# Side-chain substitutions in a minibinder against a Cryptococcus cupin type-1 domain-containing protein

Target sequence: MSSPTTPHHPLLKADEIDTAPWRTLAHSLKPEAVRTQFSMSDAVGMKNIGVHKSRLEPGKESCLNHYHLNDSEWMYILSGTGTLILIDSSPSLLSQHSLPPGSSLSGPIPPPPKPEDLPREERPLGPGDFVGLEGGAAAARYSHSMIAGPGGLEYLLGGVKTSPNVCTYPE

Starting binder, 80 residues: GITLIELPADSSPEEIAEAIAEVLRYFGVNARVRVDQDADSESDEDDGETIQRMRVNGFTILIIRKKGSDEITVRIIPDR

Here is the predicted structure of the unmutated complex.
Amino acid sequence: MSSPTTPHHPLLKADEIDTAPWRTLAHSLKPEAVRTQFSMSDAVGMKNIGVHKSRLEPGKESCLNHYHLNDSEWMYILSGTGTLILIDSSPSLLSQHSLPPGSSLSGPIPPPPKPEDLPREERPLGPGDFVGLEGGAAAARYSHSMIAGPGGLEYLLGGVKTSPNVCTYPE
Amino acid sequence: GITLIELPADSSPEEIAEAIAEVLRYFGVNARVRVDQDADSESDEDDGETIQRMRVNGFTILIIRKKGSDEITVRIIPDR
Repeated sequence: MSSPTTPHHPLLKADEIDTAPWRTLAHSLKPEAVRTQFSMSDAVGMKNIGVHKSRLEPGKESCLNHYHLNDSEWMYILSGTGTLILIDSSPSLLSQHSLPPGSSLSGPIPPPPKPEDLPREERPLGPGDFVGLEGGAAAARYSHSMIAGPGGLEYLLGGVKTSPNVCTYPE
Repeated sequence: GITLIELPADSSPEEIAEAIAEVLRYFGVNARVRVDQDADSESDEDDGETIQRMRVNGFTILIIRKKGSDEITVRIIPDR
């Protein structure tokens, strides 16, 4: 986009998306988790909702496995195959290690369970599949990432953009 | 595991403290968090980055401000 200071028309044509300068994004905490992506929402000036078209090369992971405390997000698989990786991080919440009544803020809190001890689930992904990840109290149950299969994975990625943006990485 | 909070660069100390407290409450910790705007903590020398470090009941908290960035990054790290 050669002039990002002016809002784009709300319609993005498919050929505009296909010929746009897609960005290569490496996760800041896991540089080997690399995807290419074009933000359709940014291109039309949307600020409250993110909607992106994303691609993973074969074997690449989408991001470090994570959940959002407050931002719901979703993925919709357009083509290729992959694996959805879910980690149940709810045992890491202090409610599993309840503090005694009257606990002081000065005392040490027991460390959370090690990541390798958290329940883990892997599910196949293919075209037309949908993954919905509600923010809030249940978010820790479905910490997630995706790994592309041998032919790669192409998907839409969307979600609510709130401020502050809060993201937890159980690994 | 690490929690990252991203806030606008112009966030007040009170806004940063409230975001930290909200995350800590999600983890079951009711803490009164105070962020000192004037506190000089560890700073990275030449790349225009400042890092304020604090400890709150089982967590190490880093508040990272980069010169020229439109965001403040907070890392909330459970102590091991």

The binder's first strand pairs with a target strand, with backbone hydrogen bonds from binder Ile2, Leu4 and Glu6 to target Tyr169, Cys167 and Asn165, respectively. Alongside it, the binder's first helix covers a largely nonpolar target surface that includes Pro164, Val166, Tyr67, Leu69 and Leu93.

All structures and binding outcomes here are computed, and none has been measured. Each round modifies the best design so far and is judged against it.

## Round 1: Thr3 to Val and Pro8 to Trp

Binder Thr3 rests against target Thr168 and hydrogen-bonds to it, while binder Pro8 only grazes target Ser163. Predicted binding is sharply reduced by the pair, and the binder can no longer be placed reliably. Losing the threonine hydroxyl or adding a bulky indole could be responsible, but this round cannot separate them.

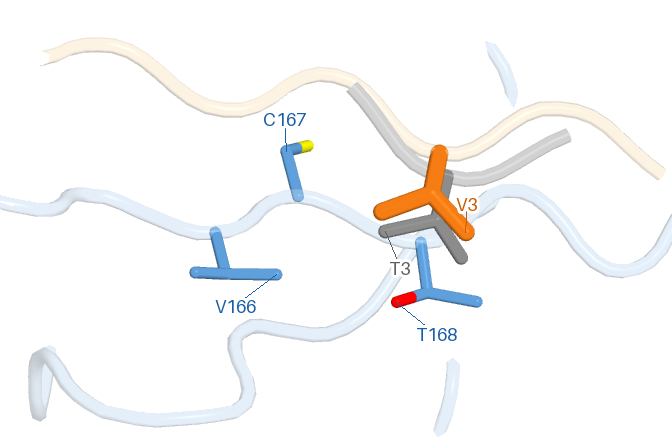
Binder Thr3 to Val, with the old side chain gray, the new one orange, and target Val166, Cys167 and Thr168 blue. Dashes in these pictures mark polar contacts in a single prediction; the description keeps to bonds found in a majority of the models.

## Round 2: Ala19 to Trp

Ala19, on the binder's first helix, touches target Pro164. Tryptophan here is expected to reduce affinity. It reaches target Pro164 and Val166, but binder Val23 loses target Val166 and binder Tyr26 loses target Tyr67. The large ring probably keeps the rest of the helix from settling.

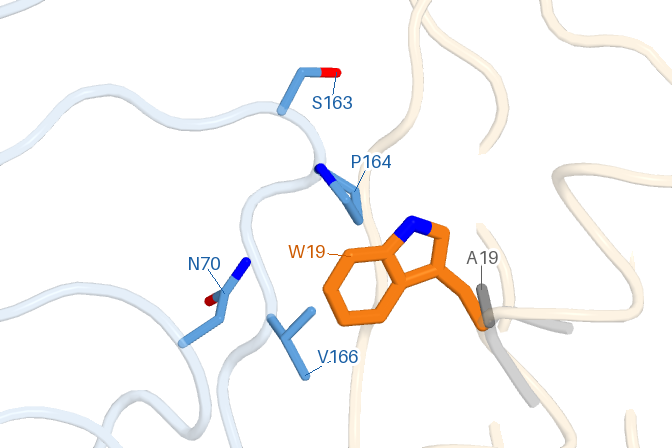
Binder Ala19 to Trp, with target Asn70, Ser163, Pro164 and Val166.

## Round 3: Val23 to Leu and Asn30 to Phe

In the binder, helix residue Val23 lies against target Val166, and loop residue Asn30 has no lasting target contact. This variant is inferior by the score.

Leu23 meets target Leu69 instead, and Phe30 finds no steady partner. Binder Ala19 loses target Pro164, while binder Tyr26 loses target Tyr67 and a hydrogen bond to the target's Ala137 backbone. The longer leucine may shift the helix, though its effect is not isolated.

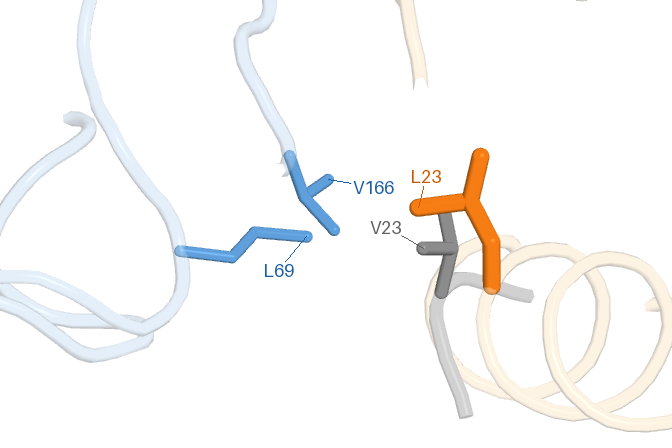
Binder Val23 to Leu, with target Leu69 and Val166.

## Round 4: Ile5 to Thr and Tyr26 to Met

From the binder strand, Ile5 covers target Pro164 and Val166. From the helix, Tyr26 contacts target Tyr67, Leu69, Leu93 and Ala137 and hydrogen-bonds to the target backbone at Gly136 and Ala137. Together the substitutions are expected to reduce affinity greatly. No dependable bound arrangement emerges, perhaps because strand and helix are disturbed at once.

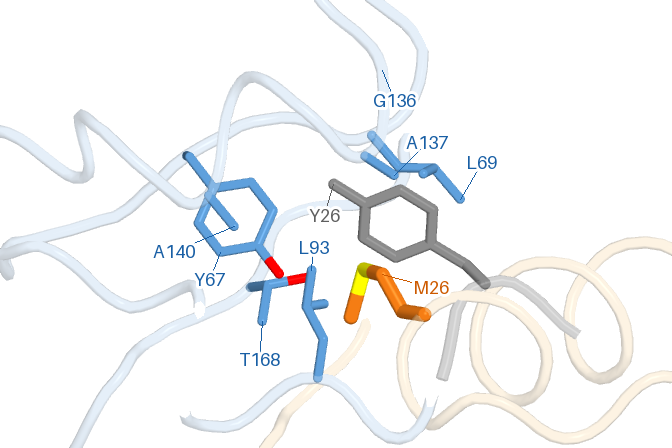
Binder Tyr26 to Met, with target residues including Tyr67, Leu69, Leu93 and Ala137.

## Round 5: Leu4 to Ile and Glu6 to Thr

Besides their backbone pairing, binder Leu4 touches target Tyr169 and binder Glu6 makes another hydrogen bond to target Asn165. Predicted binding is improved, and both substitutions are carried forward.

The backbone pairing survives, and Ile4 contacts target Leu29 as well as Tyr169. The extra bond to Asn165 disappears, as does binder Tyr26's contact with target Tyr67. Both new residues are beta-branched, which generally suits a strand, so a steadier strand or the added nonpolar contact could explain the gain. Neither substitution can be credited alone.

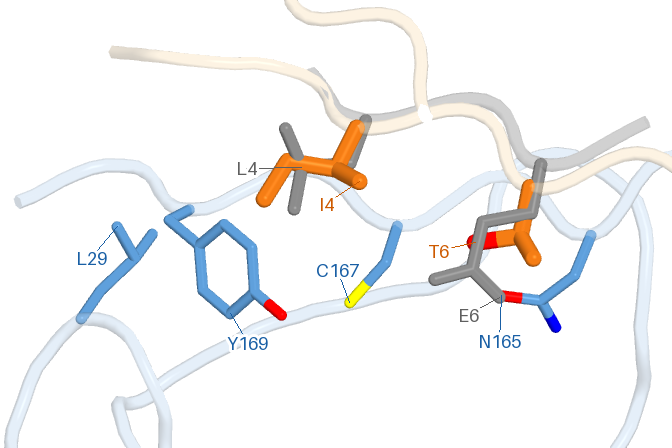
Binder Leu4 to Ile and Glu6 to Thr, with target Leu29, Asn165, Cys167 and Tyr169.

## Round 6: Tyr26 to Val and Arg75 to Gly

Binder Tyr26 now sits against target Leu69, Leu93 and Ala137, while Arg75, on the binder's fourth strand, brushes target Leu29. The result is inferior by the score. Val26 keeps both leucines but misses Ala137, and Gly75 has no stable contact. Valine may be too short, or glycine may loosen the binder's sheet.

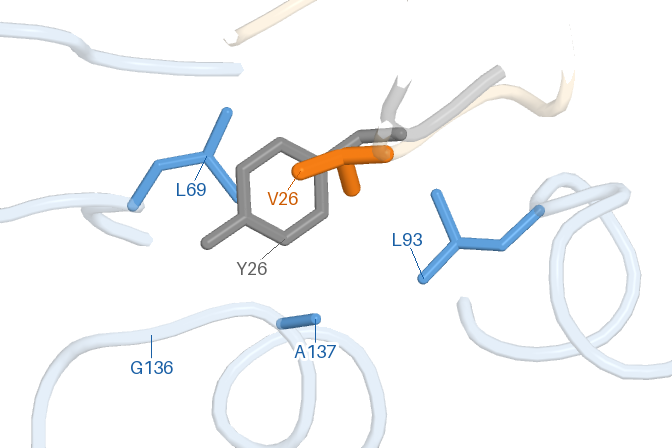
Binder Tyr26 to Val, with target Leu69, Leu93, Gly136 and Ala137.

## Round 7: Glu22 to Gln

Glu22, on the binder helix, has no consistent target partner at this stage. With glutamine, predicted binding is essentially unchanged, so glutamate stays. Gln22 hydrogen-bonds to target Asn70, and binder Tyr26 regains target Tyr67. The new bond may do little more than replace one to water.

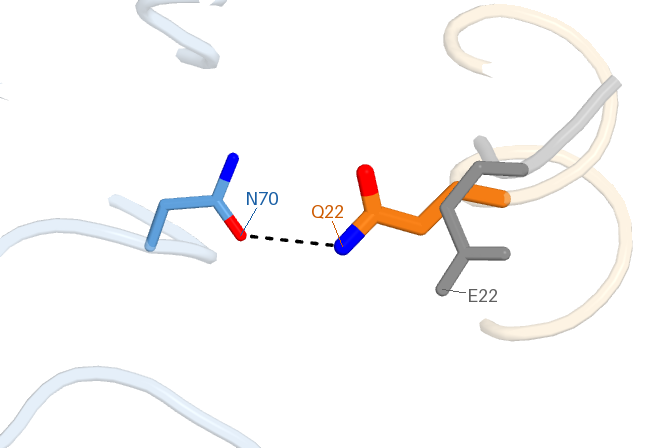
Binder Glu22 to Gln, with target Asn70.

## Round 8: Ile4 to Glu and Phe27 to Leu

Binder Ile4 contacts target Leu29 and Tyr169, and Phe27 on the binder helix leans on target Leu93. These substitutions are expected to reduce affinity. Glu4 keeps the backbone pairing and the Tyr169 contact, even adding a hydrogen bond there, but loses Leu29. Leu27 hardly reaches Leu93. Thinner nonpolar contact at either position is a plausible cause.

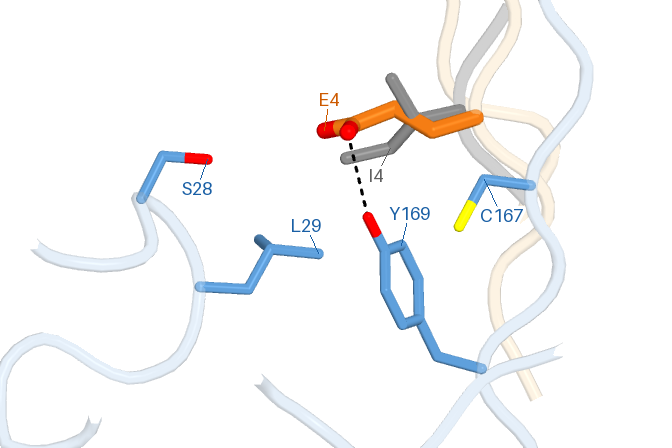
Binder Ile4 to Glu, with target Ser28, Leu29, Cys167 and Tyr169.

## Round 9: Gly1 to Met

The binder's N-terminal Gly1 skims target Tyr169 and Pro170. Methionine is about level by the score and is not kept. Met1 lies against target Thr168, while binder Tyr26 gains contact with target Tyr67 and a hydrogen bond to the target's Ala140 backbone. A chain end may be too mobile to contribute much.

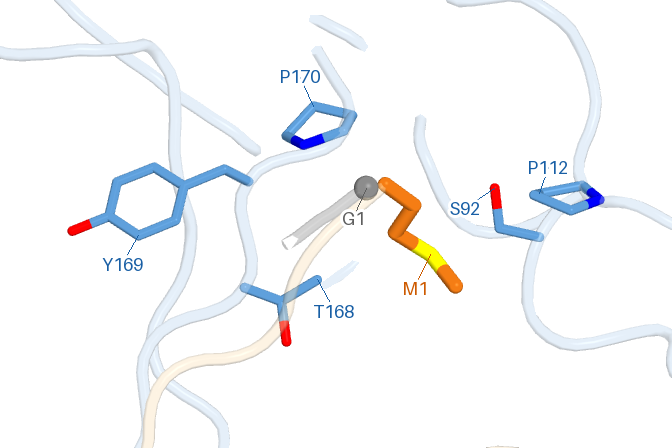
Binder Gly1 to Met, with target residues including Thr168, Tyr169 and Pro170.

## Round 10: Tyr26 to His

In the best design so far, binder Tyr26 touches target Leu69, Leu93 and Ala137. Histidine is expected to enhance affinity and is carried forward.

His26 retains those partners and also meets target Tyr67, forming a hydrogen bond with it. Binder Glu22 now touches target Leu69 too. The smaller ring probably fits more closely, offering a flat face to the nonpolar residues and a nitrogen to the target tyrosine.

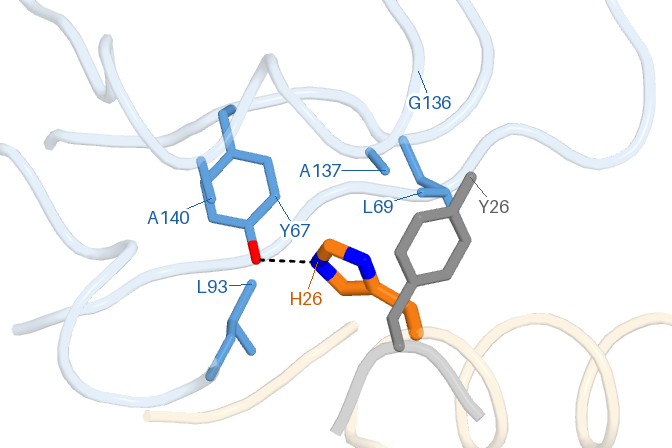
Binder Tyr26 to His, with target residues including Tyr67, Leu69, Leu93 and Ala137.

## Round 11: Ile2 to Leu and Asp79 to Asn

Binder Ile2 pairs with target Tyr169 through its backbone, and Asp79, near the binder's C-terminus, makes no persistent contact. Predicted binding stays about the same, and neither substitution is retained. Leu2 keeps the backbone bond and Asn79 remains unengaged, so the target likely sees little difference.

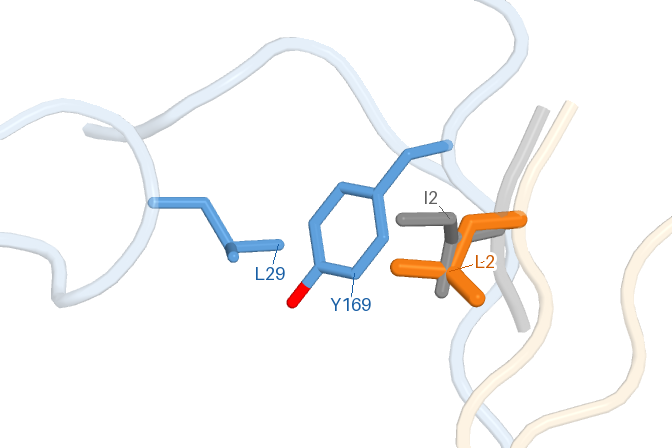
Binder Ile2 to Leu, with target Leu29 and Tyr169.

## Round 12: Thr3 to Ile

Binder Thr3 still touches and hydrogen-bonds to target Thr168. With isoleucine, predicted binding is reduced. Ile3 maintains the contact but cannot form the bond, suggesting that the hydroxyl matters. That also fits round 1, where valine removed it, although a second substitution was present then.

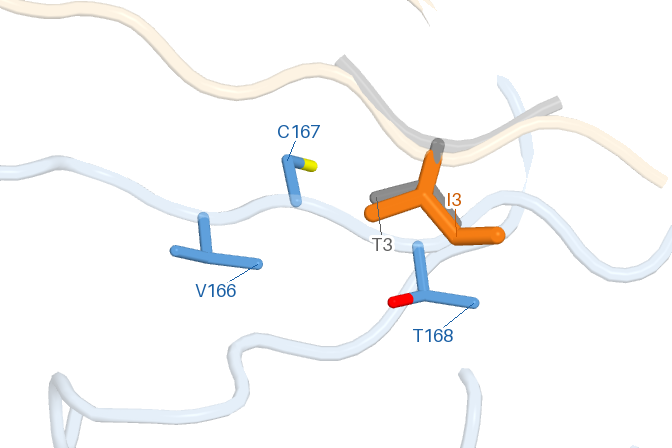
Binder Thr3 to Ile, with target Val166, Cys167 and Thr168.

## Round 13: Glu22 to Arg

Binder Glu22 now lies against target Leu69. Reversing its charge is expected to leave affinity much as it is, and glutamate remains. Arg22 keeps Leu69 and hydrogen-bonds to target Asn70, while binder Val23 loses target Val166. As with glutamine, reaching Asn70 brings no net gain, and charge seems unimportant here.

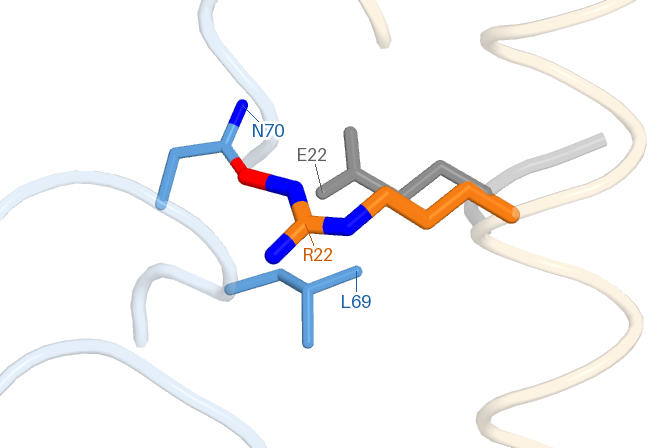
Binder Glu22 to Arg, with target Leu69 and Asn70.

## Round 14: Asn57 to Arg

Asn57 sits in a binder loop without a regular target contact. Arginine is comparable by the score and is not adopted. It reaches target Ile109, but a flexible side chain touching outside the main site probably adds little.

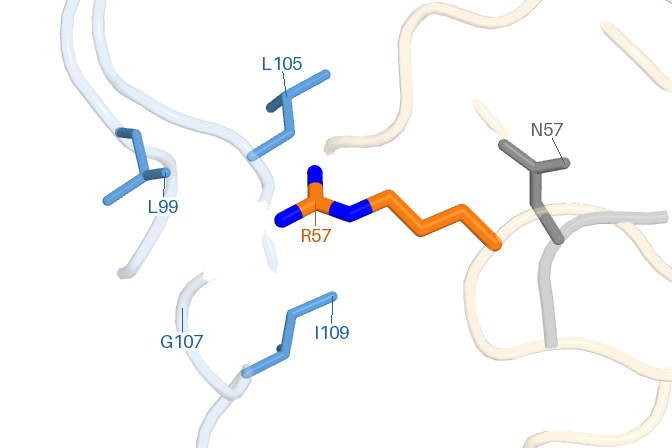
Binder Asn57 to Arg, with target Leu99, Leu105, Gly107 and Ile109.

## Round 15: Phe27 to Met

Binder Phe27 rests on target Leu93. Predicted binding is effectively unchanged by methionine, so phenylalanine stays. Met27 trades that contact for a backbone-to-backbone hydrogen bond with target Leu94. The two may offset each other, and an aromatic ring appears dispensable.

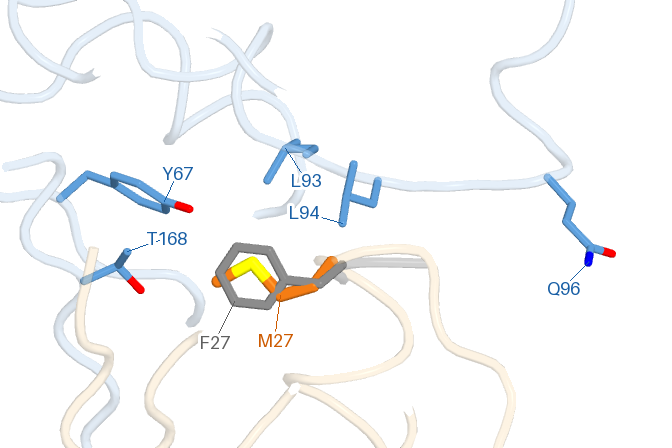
Binder Phe27 to Met, with target residues including Leu93, Leu94 and Gln96.

## Round 16: Ile2 to Leu and Leu7 to Met

Along the binder strand, Ile2 bonds to the backbone of target Tyr169, and Leu7 touches target Pro164. No appreciable change in affinity is expected, and the pair is set aside. Both interactions persist, and Leu2 this time also reaches target Leu29. These outer strand positions seem to tolerate similar nonpolar residues.

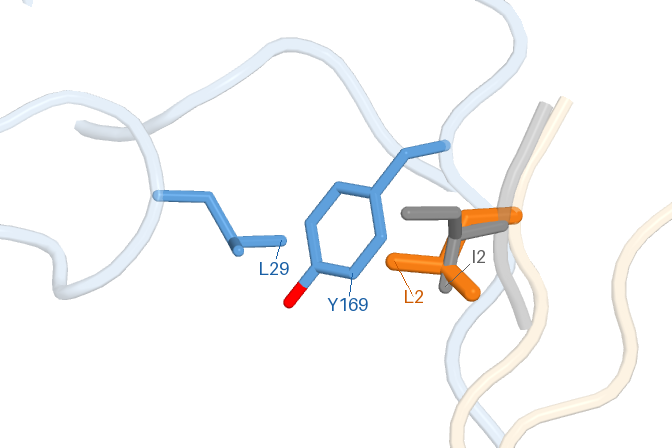
Binder Ile2 to Leu, beside target Leu29 and Tyr169.

## Round 17: His26 to Arg

Binder His26 nestles among target Tyr67, Leu69, Leu93 and Ala137, hydrogen-bonded to Tyr67. Arginine is inferior by the score. Only the Leu69 contact remains, which suggests that a long, charged chain cannot stand in for a compact ring on this mostly nonpolar patch.

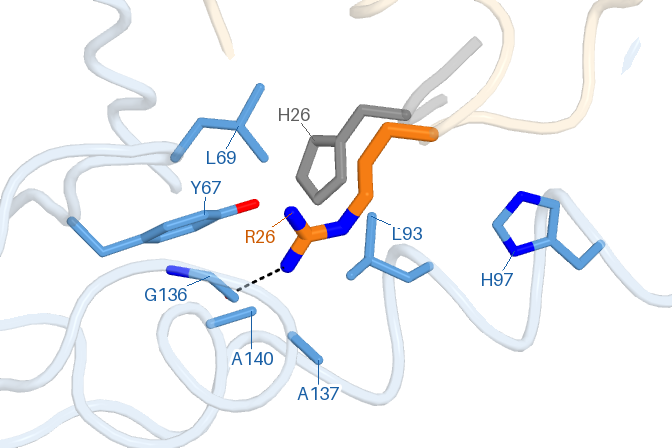
Binder His26 to Arg, with target residues including Tyr67, Leu69, Leu93 and Ala137.

## The overall best design

The best design comes from round 10 and carries Leu4 to Ile, Glu6 to Thr and Tyr26 to His. Its predicted binding is greatly improved over the start, and its interface is modelled with confidence.

Final sequence: GITIITLPADSSPEEIAEAIAEVLRHFGVNARVRVDQDADSESDEDDGETIQRMRVNGFTILIIRKKGSDEITVRIIPDR

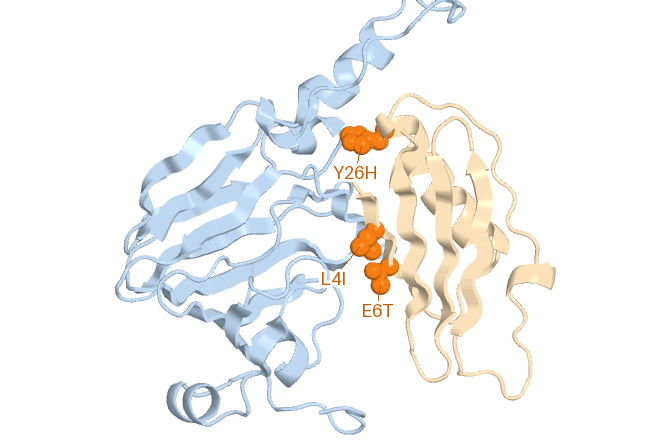
The whole final complex, with the target pale blue, the binder pale orange, and side chains that differ from the start as orange spheres.

## What this target wants from a binder

The predictions favor a strand whose positions 2, 4 and 6 pair with the backbone of target Tyr169, Cys167 and Asn165. Binder position 3 does best with threonine, whose hydroxyl can bond to target Thr168. Isoleucine at 4 and threonine at 6 are favored as a pair, with the isoleucine spanning target Leu29 and Tyr169. Nonpolar binder residues at 5, 7, 19 and 23 cover target Pro164 and Val166, and small alanine is preferred to tryptophan at 19.

At binder position 26, the predictions favor histidine, a compact ring that touches target Leu69, Leu93 and Ala137 while hydrogen-bonding to target Tyr67. Binder position 27 accepts phenylalanine or methionine, and the substitutions tried at 1, 2, 7, 22, 57 and 79 make little difference, even when they add contacts.

The clearest things to avoid in the binder are losing the hydroxyl at 3, great bulk at 19 and arginine at 26. Glutamate at 4, threonine at 5, leucine at 23 or 27, and valine or methionine at 26 also deserve caution, although each is disfavored only as part of a pair.